# An antibody Fv against a PTS EIIB type-2 domain-containing protein

The starting design is an antibody Fv that sits over a glycine-rich loop and the adjoining helix of a PTS EIIB type-2 domain-containing protein from Bacilli. All structures and outcomes described here are computed predictions, untested by experiment.

Target: MNILTVCGMGSGSSLILKMNVDEILEAEGRDAEVEACDIGSVGAHSADLILATRDFKDPLEEYSVDKIFLGNVVDKVAIKKELDKYFEGKGN

Starting design: VH: EVQLVESGAEVKKPGSSVKVSCKASGYTFSLGSIHWVRQAPGQGLEWMGGIIPYFDKAYYAQKFQGRVTITADESTSTAYMELSSLRSEDTAVYYCARIDVNSREPFDVWGQGTTVTVSS VL: QSALTQPASVSGSLGQSVTISCTGTSSDVSNLNYVSWYQQHPGKAPNLMIYETFRASGVSNRFSGSKSGNTASLTISGLQAEDEADYYCSSALGMMTFVFGGGTKLTVL

Backbone model:
């Protein structure tokens, strides 16, 4: 499974998200590849799931990939909750 | 209210170094990257580099690689830019600017600028 | 590292519209990425006006941004005296790297 964390350029939020998601997946024993990219590079990546902040909802609408939008990239509790909900819906 | 307050003006000799501080307030420091942009008299804006305080990771413009060091101190909510081997063409106003990691707006808050004058 | 090309100056009369261009000048900037526009009055720090095609918080709807190919444009309609300033475009070169255009001085006649 390929997960893409997406940010605006220069903010570093996709890198922060990647680190937090990697930590959560490792702790849960899940096998997924996580890659960070900027909004302008999304189309160059193959992904099953995109994570971004809520401000990216409209720019990401053109992609048919499943999406999770977060309020705060450092809120590991909220990130874990949304990831668990997503994997529950996938039967994992 | 989000603010960036820079250190005071500096007068330096060629060959020395300068270290400008940028103190942030009104937001969680780790939730904003800090960038340094300079402007020589009568000239345009020039991006020098930036730092992600969450990682303590700095990125530099190729032109300044090797002369500039950007750091952050989370305990004081302060970023620093140090430029070494100063030359007269380094005379400029040095701005710090923030990008909120949870926003799409780049460089949404700027410091007031620090004038650095390099003269013999 | 690539430069962004802007006209050195543009002018317009009160109530007119003006457009300021920003064009990538290297193979690394064949498509402008995450373009933003800044207004700078003399002696002041720059101020974010436009990011991509969106207005920054609190910016008048007289300001709009567009992009076509390797050129981004800032359009200011209904020119007012306070619009007289320097305008800079910026583009991302990578995840944490940026470049600014050379700046455009707008004179309101």
């Amino acid at each position: 499974m390929n997960i893409l964390t997406v940010c605006g350029m220069g903010s570093g939020s996709s890198l922060i998200l990647k680190m937090n998601v990697d930590e959560i997946l490792e702790a849960e024993g899940r096998d997924a590849e996580v890659e960070a990219c900027d909004i302008g590079s999304v189309g160059a990546h193959s992904a099953d799931l995109i994570l971004a902040t809520r401000d990216f909802k409209d720019p990401l609408e053109e992609y048919s990939v499943d999406k999770i939008f977060l309020g705060n990239v450092v809120d590991k509790v909220a990130i874990k909750k949304e990831l668990d909900k997503y994997f529950e819906g996938k039967g994992n | 209210e989000v603010q960036l307050v820079e250190s005071g003006a500096e007068v330096k000799k060629p060959g020395s170094s300068v270290k400008v501080s940028c103190k942030a307030s009104g937001y969680t420091f780790s939730l904003g990257s800090i960038h340094w942009v300079r402007q020589a008299p009568g000239q345009g804006l020039e991006w020098m580099g930036g730092i992600i305080p969450y990682f303590d990771k700095a990125y530099y413009a190729q032109k300044f690689q090797g002369r500039v060091t950007i750091t952050a101190d989370e305990s004081t909510s302060t970023a620093y830019m140090e430029l070494s081997s100063l030359r007269s063409e380094d005379t400029a106003v040095y701005y710090c600017a923030r990008i909120d990691v949870n926003s799409r707006e780049p460089f949404d808050v700027w410091g007031q600028g620090t004038t650095v004058t390099v003269s013999s | 590292q690539s430069a962004l090309t802007q006209p050195a100056s543009v002018s317009g009369s009160l109530g007119q519209s003006v457009t300021i261009s920003c064009t990538g000048t290297s193979s690394d900037v064949s498509n402008l990425n995450y373009v933003s526009w800044y207004q700078q009055h003399p002696g002041k720090a720059p101020n974010l006006m436009i990011y991509e095609t969106f207005r920054a918080s609190g910016v008048s709807n007289r300001f709009s941004g567009s992009k076509s190919g390797n050129t981004a444009s800032l359009t200011i309609s209904g020119l007012q005296a306070e619009d007289e300033a320097d305008y800079y475009c910026s583009s991302a070169l990578g995840m944490m790297t940026f470049v600014f255009g050379g700046g455009t001085k707008l004179t309101v006649l």

Numbering runs sequentially along each chain and follows no antibody scheme. Light-chain Y34, A92, M95, M96 and F98 gather around target M9 and G10, while heavy-chain S33 and H35 hydrogen-bond to the G10 backbone. Heavy-chain Y54 and F55 cover the target helix at L15, I16 and M19. Heavy-chain L31, V101 and N102 reach target V73 and V74, and heavy-chain R104 lies against target D55.

Each step mutates the baseline, meaning the best design so far.

1. Following heavy-chain Y54I, the target is predicted to be bound about as well as by the baseline. Tyrosine spans target I16, M19 and V74, whereas isoleucine reaches only I16. The smaller footprint carries no evident cost or benefit, and Y54 stays.

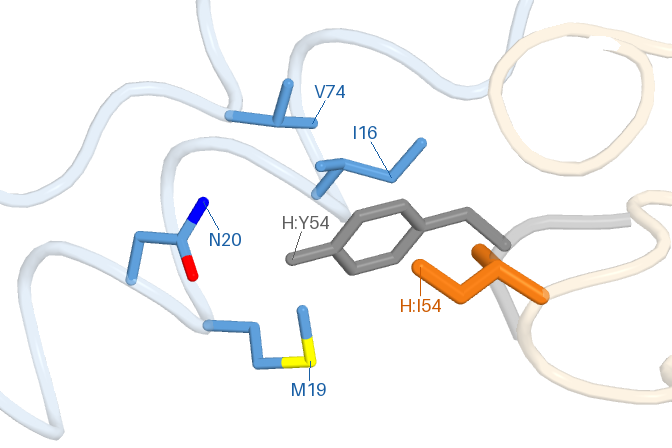
Heavy-chain Y54I beside target I16, M19, N20 and V74, with the old side chain gray, the new one orange and target residues blue. Here and below, any dashes link polar atoms that lie close in one sampled model; the text goes by what most predictions agree on, which may be fewer bonds.

2. Introduced into the baseline, light-chain N33V produces a predicted loss in binding. Asparagine only grazes target M9 and G40, and the valine variant cannot be placed reliably, so contacts do not explain the loss. The asparagine remains.

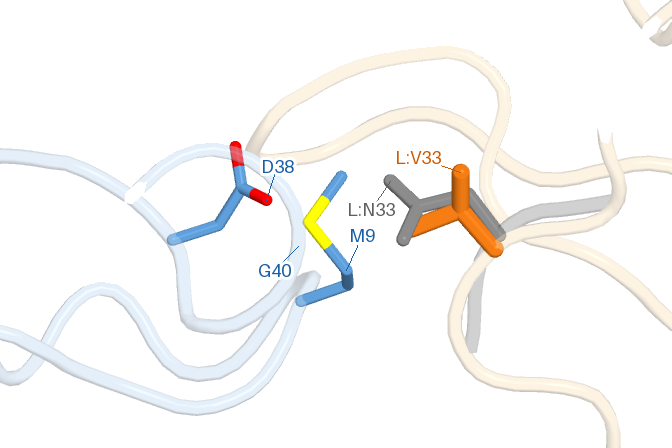
Light-chain N33V with target M9, D38 and G40.

3. For the variant with heavy-chain V101Q and light-chain F98Q, computed binding strength holds about level. Heavy-chain Q101 gives up valine's contacts with target S13 and I16 but hydrogen-bonds to T53 and the V73 backbone. Light-chain Q98 only skims target M9 and G10, which phenylalanine covers, and heavy-chain N102 and R104 lose hydrogen bonds. Gains and losses may cancel; neither mutation is kept.

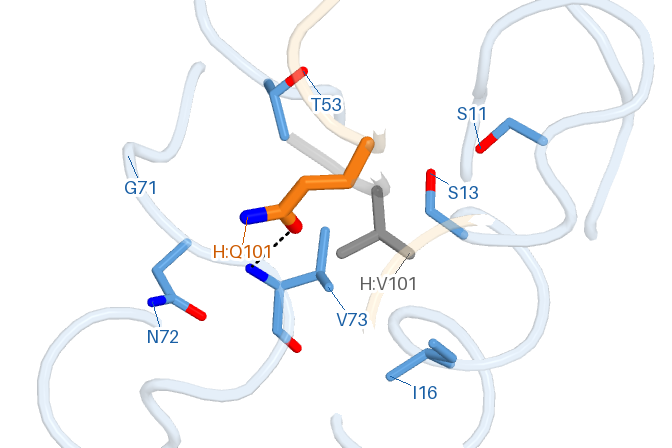
Heavy-chain V101Q among target S13, I16, T53 and V73.

4. With heavy-chain H35F, the prediction is essentially unchanged binding. Phenylalanine cannot make histidine's hydrogen bond to the target G10 backbone, and heavy-chain S33 shifts its own bond from target G10 to S11. The histidine bond appears dispensable, though the baseline keeps it.

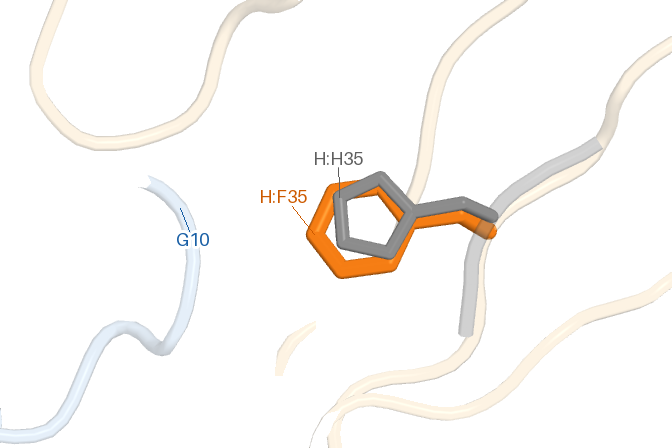
Heavy-chain H35F next to target G10.

5. Engineered into the baseline, light-chain M95N loosens predicted binding and is dropped. Methionine rests against target L15, A36 and C37, and the variant has no dependable pose. A short polar amide is probably a poor match for this largely nonpolar patch.

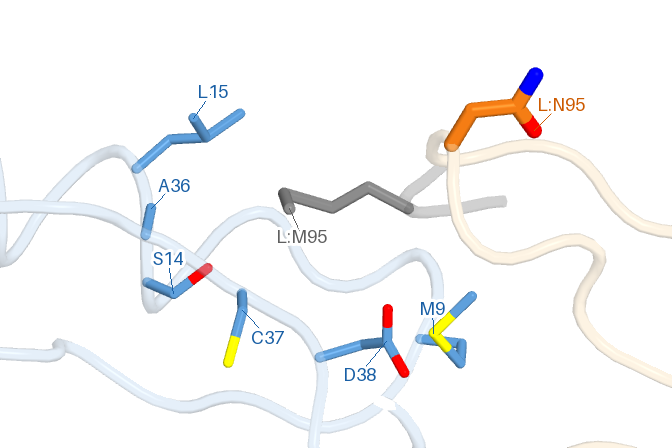
Light-chain M95N, laid onto the earlier design's pose, near target L15, A36 and C37.

6. Following heavy-chain Y54L, the target is expected to be bound less well, so tyrosine stays. Its contacts with target I16, M19 and V74 give way to an uncertain pose. Since isoleucine is tolerated, losing the ring cannot be the whole reason; side-chain shape may matter.

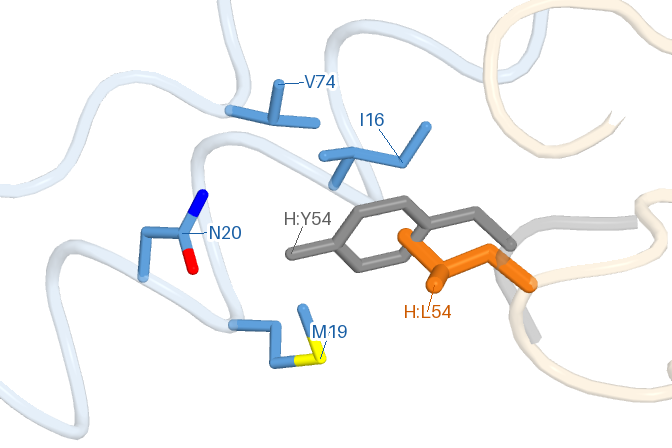
Heavy-chain Y54L with target I16, M19, N20 and V74.

7. Introduced into the baseline, heavy-chain S33N produces a predicted gain in binding and is carried forward. Serine hydrogen-bonds to the target backbone at G10, and the longer asparagine does so at S11. Heavy-chain I52 moves from target G12 to I16, heavy-chain Y54 trades target M19 for N20, and heavy-chain N102 gains a hydrogen bond to target N72. The benefit may come from this wider resettling.

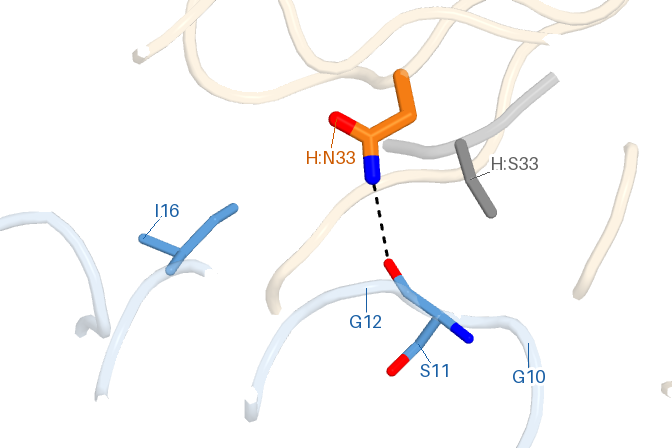
Heavy-chain S33N beside target G10, S11, G12 and I16.

8. For the light-chain F98W variant, modelled binding strength stays about the same. Tryptophan keeps the contact with target G10 and adds a hydrogen bond to its backbone, but light-chain Y34 loses target M9, perhaps offsetting that. F98 is retained.

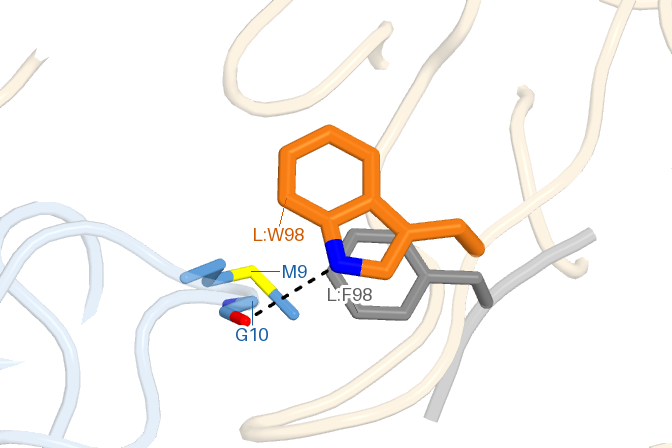
Light-chain F98W with target M9 and G10.

9. With light-chain M95F, the prediction is improved binding, and the variant becomes the baseline. Both residues contact target L15, A36 and C37 and make a main-chain hydrogen bond with target G12. With the partners unchanged, a plausible explanation is that the larger, more rigid ring fills the patch better.

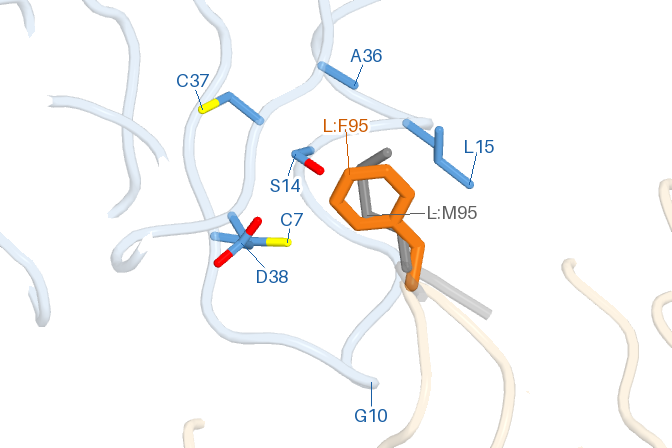
Light-chain M95F among target C7, L15, A36 and C37.

10. Engineered into the baseline, heavy-chain V101E sharply loosens predicted binding and is discarded. Valine sits against target I16 and V73, while the glutamate variant finds no reliable placement. Burying a charge between these hydrophobic side chains is probably costly.

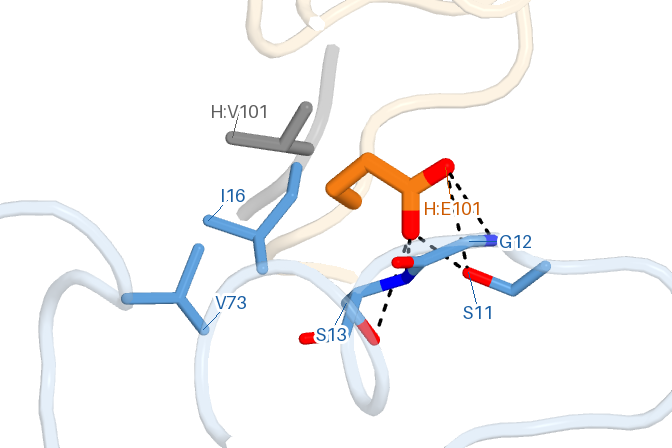
Heavy-chain V101E near target S13, I16 and V73.

11. Following heavy-chain Y59M and R104K, the target is predicted to be bound far more weakly. Methionine loses tyrosine's faint touch on target L15, while lysine meets target D55 as arginine does. Heavy-chain N102 also loses its hydrogen bond and packing with target N72, which may contribute. Neither mutation can be blamed alone, and both are dropped.

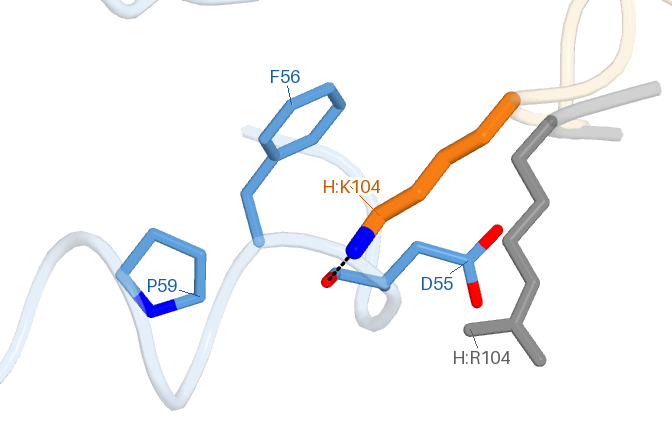
Heavy-chain R104K with target D55, F56 and P59.

12. Introduced together, heavy-chain N33H and Y54I produce a large loss in computed binding. In the baseline, N33 bonds to the target S11 backbone, and Y54 covers target I16, M19 and V74 while bonding to N20. The variant's pose is uncertain. The earlier tolerance of Y54I casts suspicion on histidine, but that was in a different baseline. Neither is kept.

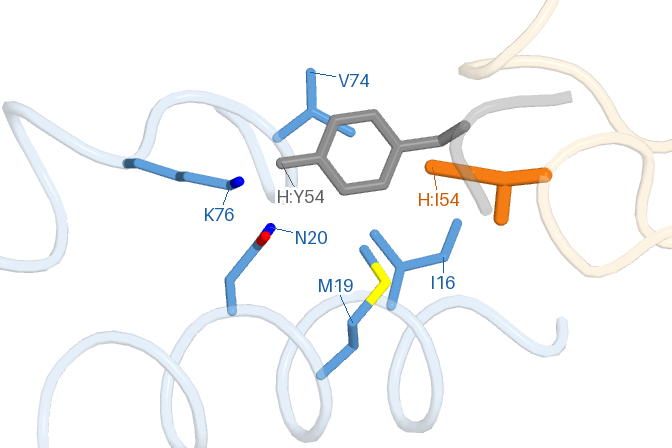
Heavy-chain Y54I with target I16, M19, N20, V74 and K76.

13. For the heavy-chain F55L variant, predicted binding strength grows, and leucine enters the baseline. It touches target L15, I16 and M19, just as phenylalanine does. The contacts alone do not explain the gain, though a smaller aliphatic group may nest more easily against this helix.

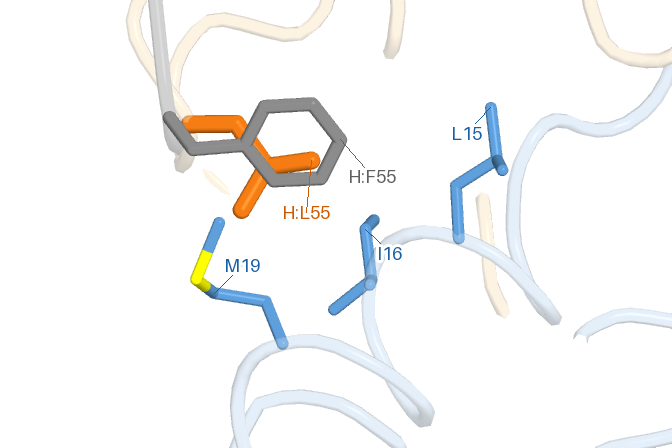
Heavy-chain F55L against target L15, I16 and M19.

14. With heavy-chain V101T, the prediction is weaker binding, so valine stays. Threonine keeps the main-chain hydrogen bond to target S13 and the contact with I16 but loses V73, and heavy-chain N102 loses its bond to target N72. The two side chains are similar in shape, suggesting that this spot prefers a methyl to a hydroxyl.

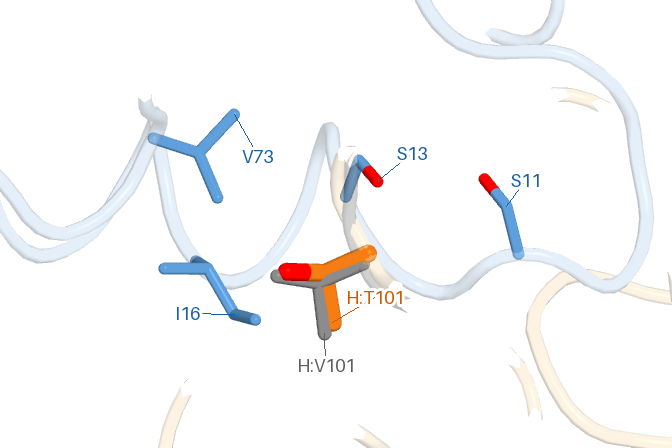
Heavy-chain V101T near target S11, S13, I16 and V73.

15. Engineered into the baseline, heavy-chain L31N and S103R tighten modelled binding, and both are carried forward. Leucine's packing against target V74 becomes a glancing contact with N72 and V74. Arginine just reaches target D55, whereas serine has no consistent partner. Charge attraction may help, but the contacts are marginal and neither mutation is tested alone.

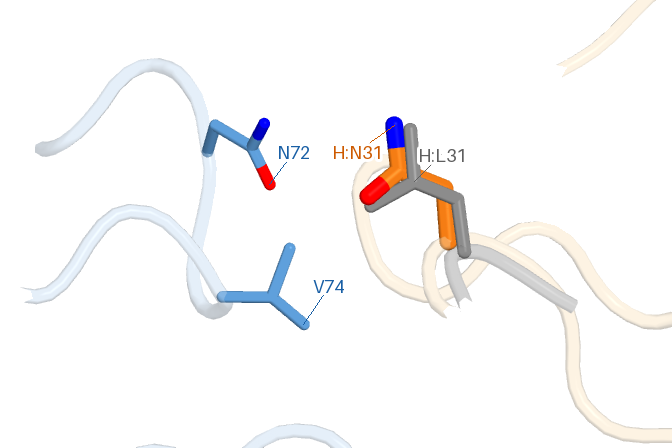
Heavy-chain L31N beside target N72 and V74.

16. Following heavy-chain L55F, the target is expected to be bound less well than by the baseline. The ring keeps target I16 and M19 but loses L15. New contacts elsewhere, including a hydrogen bond from heavy-chain Y54 to the target V74 backbone, apparently do not compensate. This agrees with step 13, and leucine stays.

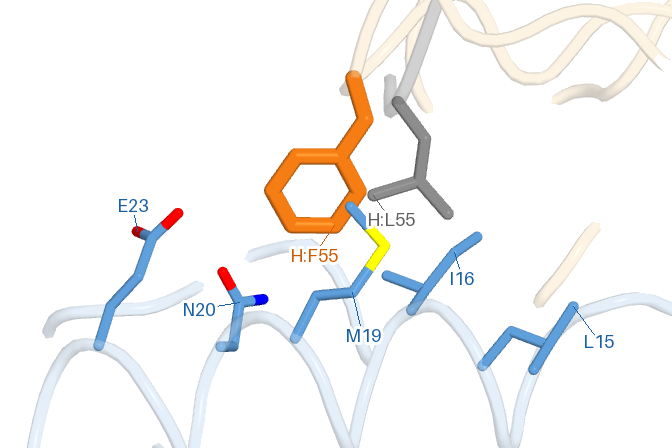
Heavy-chain L55F with target L15, I16, M19, N20 and E23.

The best design is the step 15 variant, confidently placed and predicted to bind far better than the start. It carries heavy-chain L31N, S33N, F55L and S103R, plus light-chain M95F.

Final design: VH: EVQLVESGAEVKKPGSSVKVSCKASGYTFSNGNIHWVRQAPGQGLEWMGGIIPYLDKAYYAQKFQGRVTITADESTSTAYMELSSLRSEDTAVYYCARIDVNRREPFDVWGQGTTVTVSS VL: QSALTQPASVSGSLGQSVTISCTGTSSDVSNLNYVSWYQQHPGKAPNLMIYETFRASGVSNRFSGSKSGNTASLTISGLQAEDEADYYCSSALGFMTFVFGGGTKLTVL

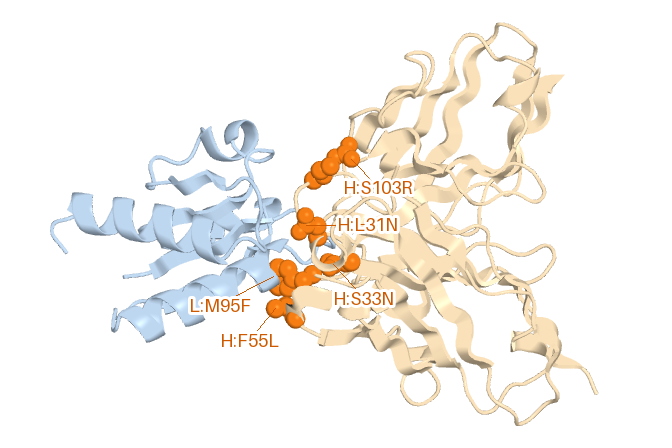
The whole final complex, with the target pale blue, the binder pale orange and side chains that differ from the start as orange spheres.

The predictions favor well-fitted nonpolar side chains on the target's hydrophobic patches: phenylalanine at light-chain 95 against target L15, A36 and C37; leucine at heavy-chain 55 against target L15, I16 and M19; and valine at heavy-chain 101 against target I16 and V73. Tyrosine remains the safest choice at heavy-chain 54.

Around that core, they favor asparagine at heavy-chain 33 to bond with the target S11 backbone. The bond from heavy-chain N102 to target N72 looks worth preserving, and heavy-chain N31 and R103 are favored as a pair. Heavy-chain 35 and light-chain 98 appear more forgiving.

The changes to avoid, on these predictions, are asparagine at light-chain 95, valine at light-chain 33, glutamate or threonine at heavy-chain 101, leucine at heavy-chain 54 and phenylalanine at heavy-chain 55, along with the heavy-chain pairs Y59M with R104K and N33H with Y54I.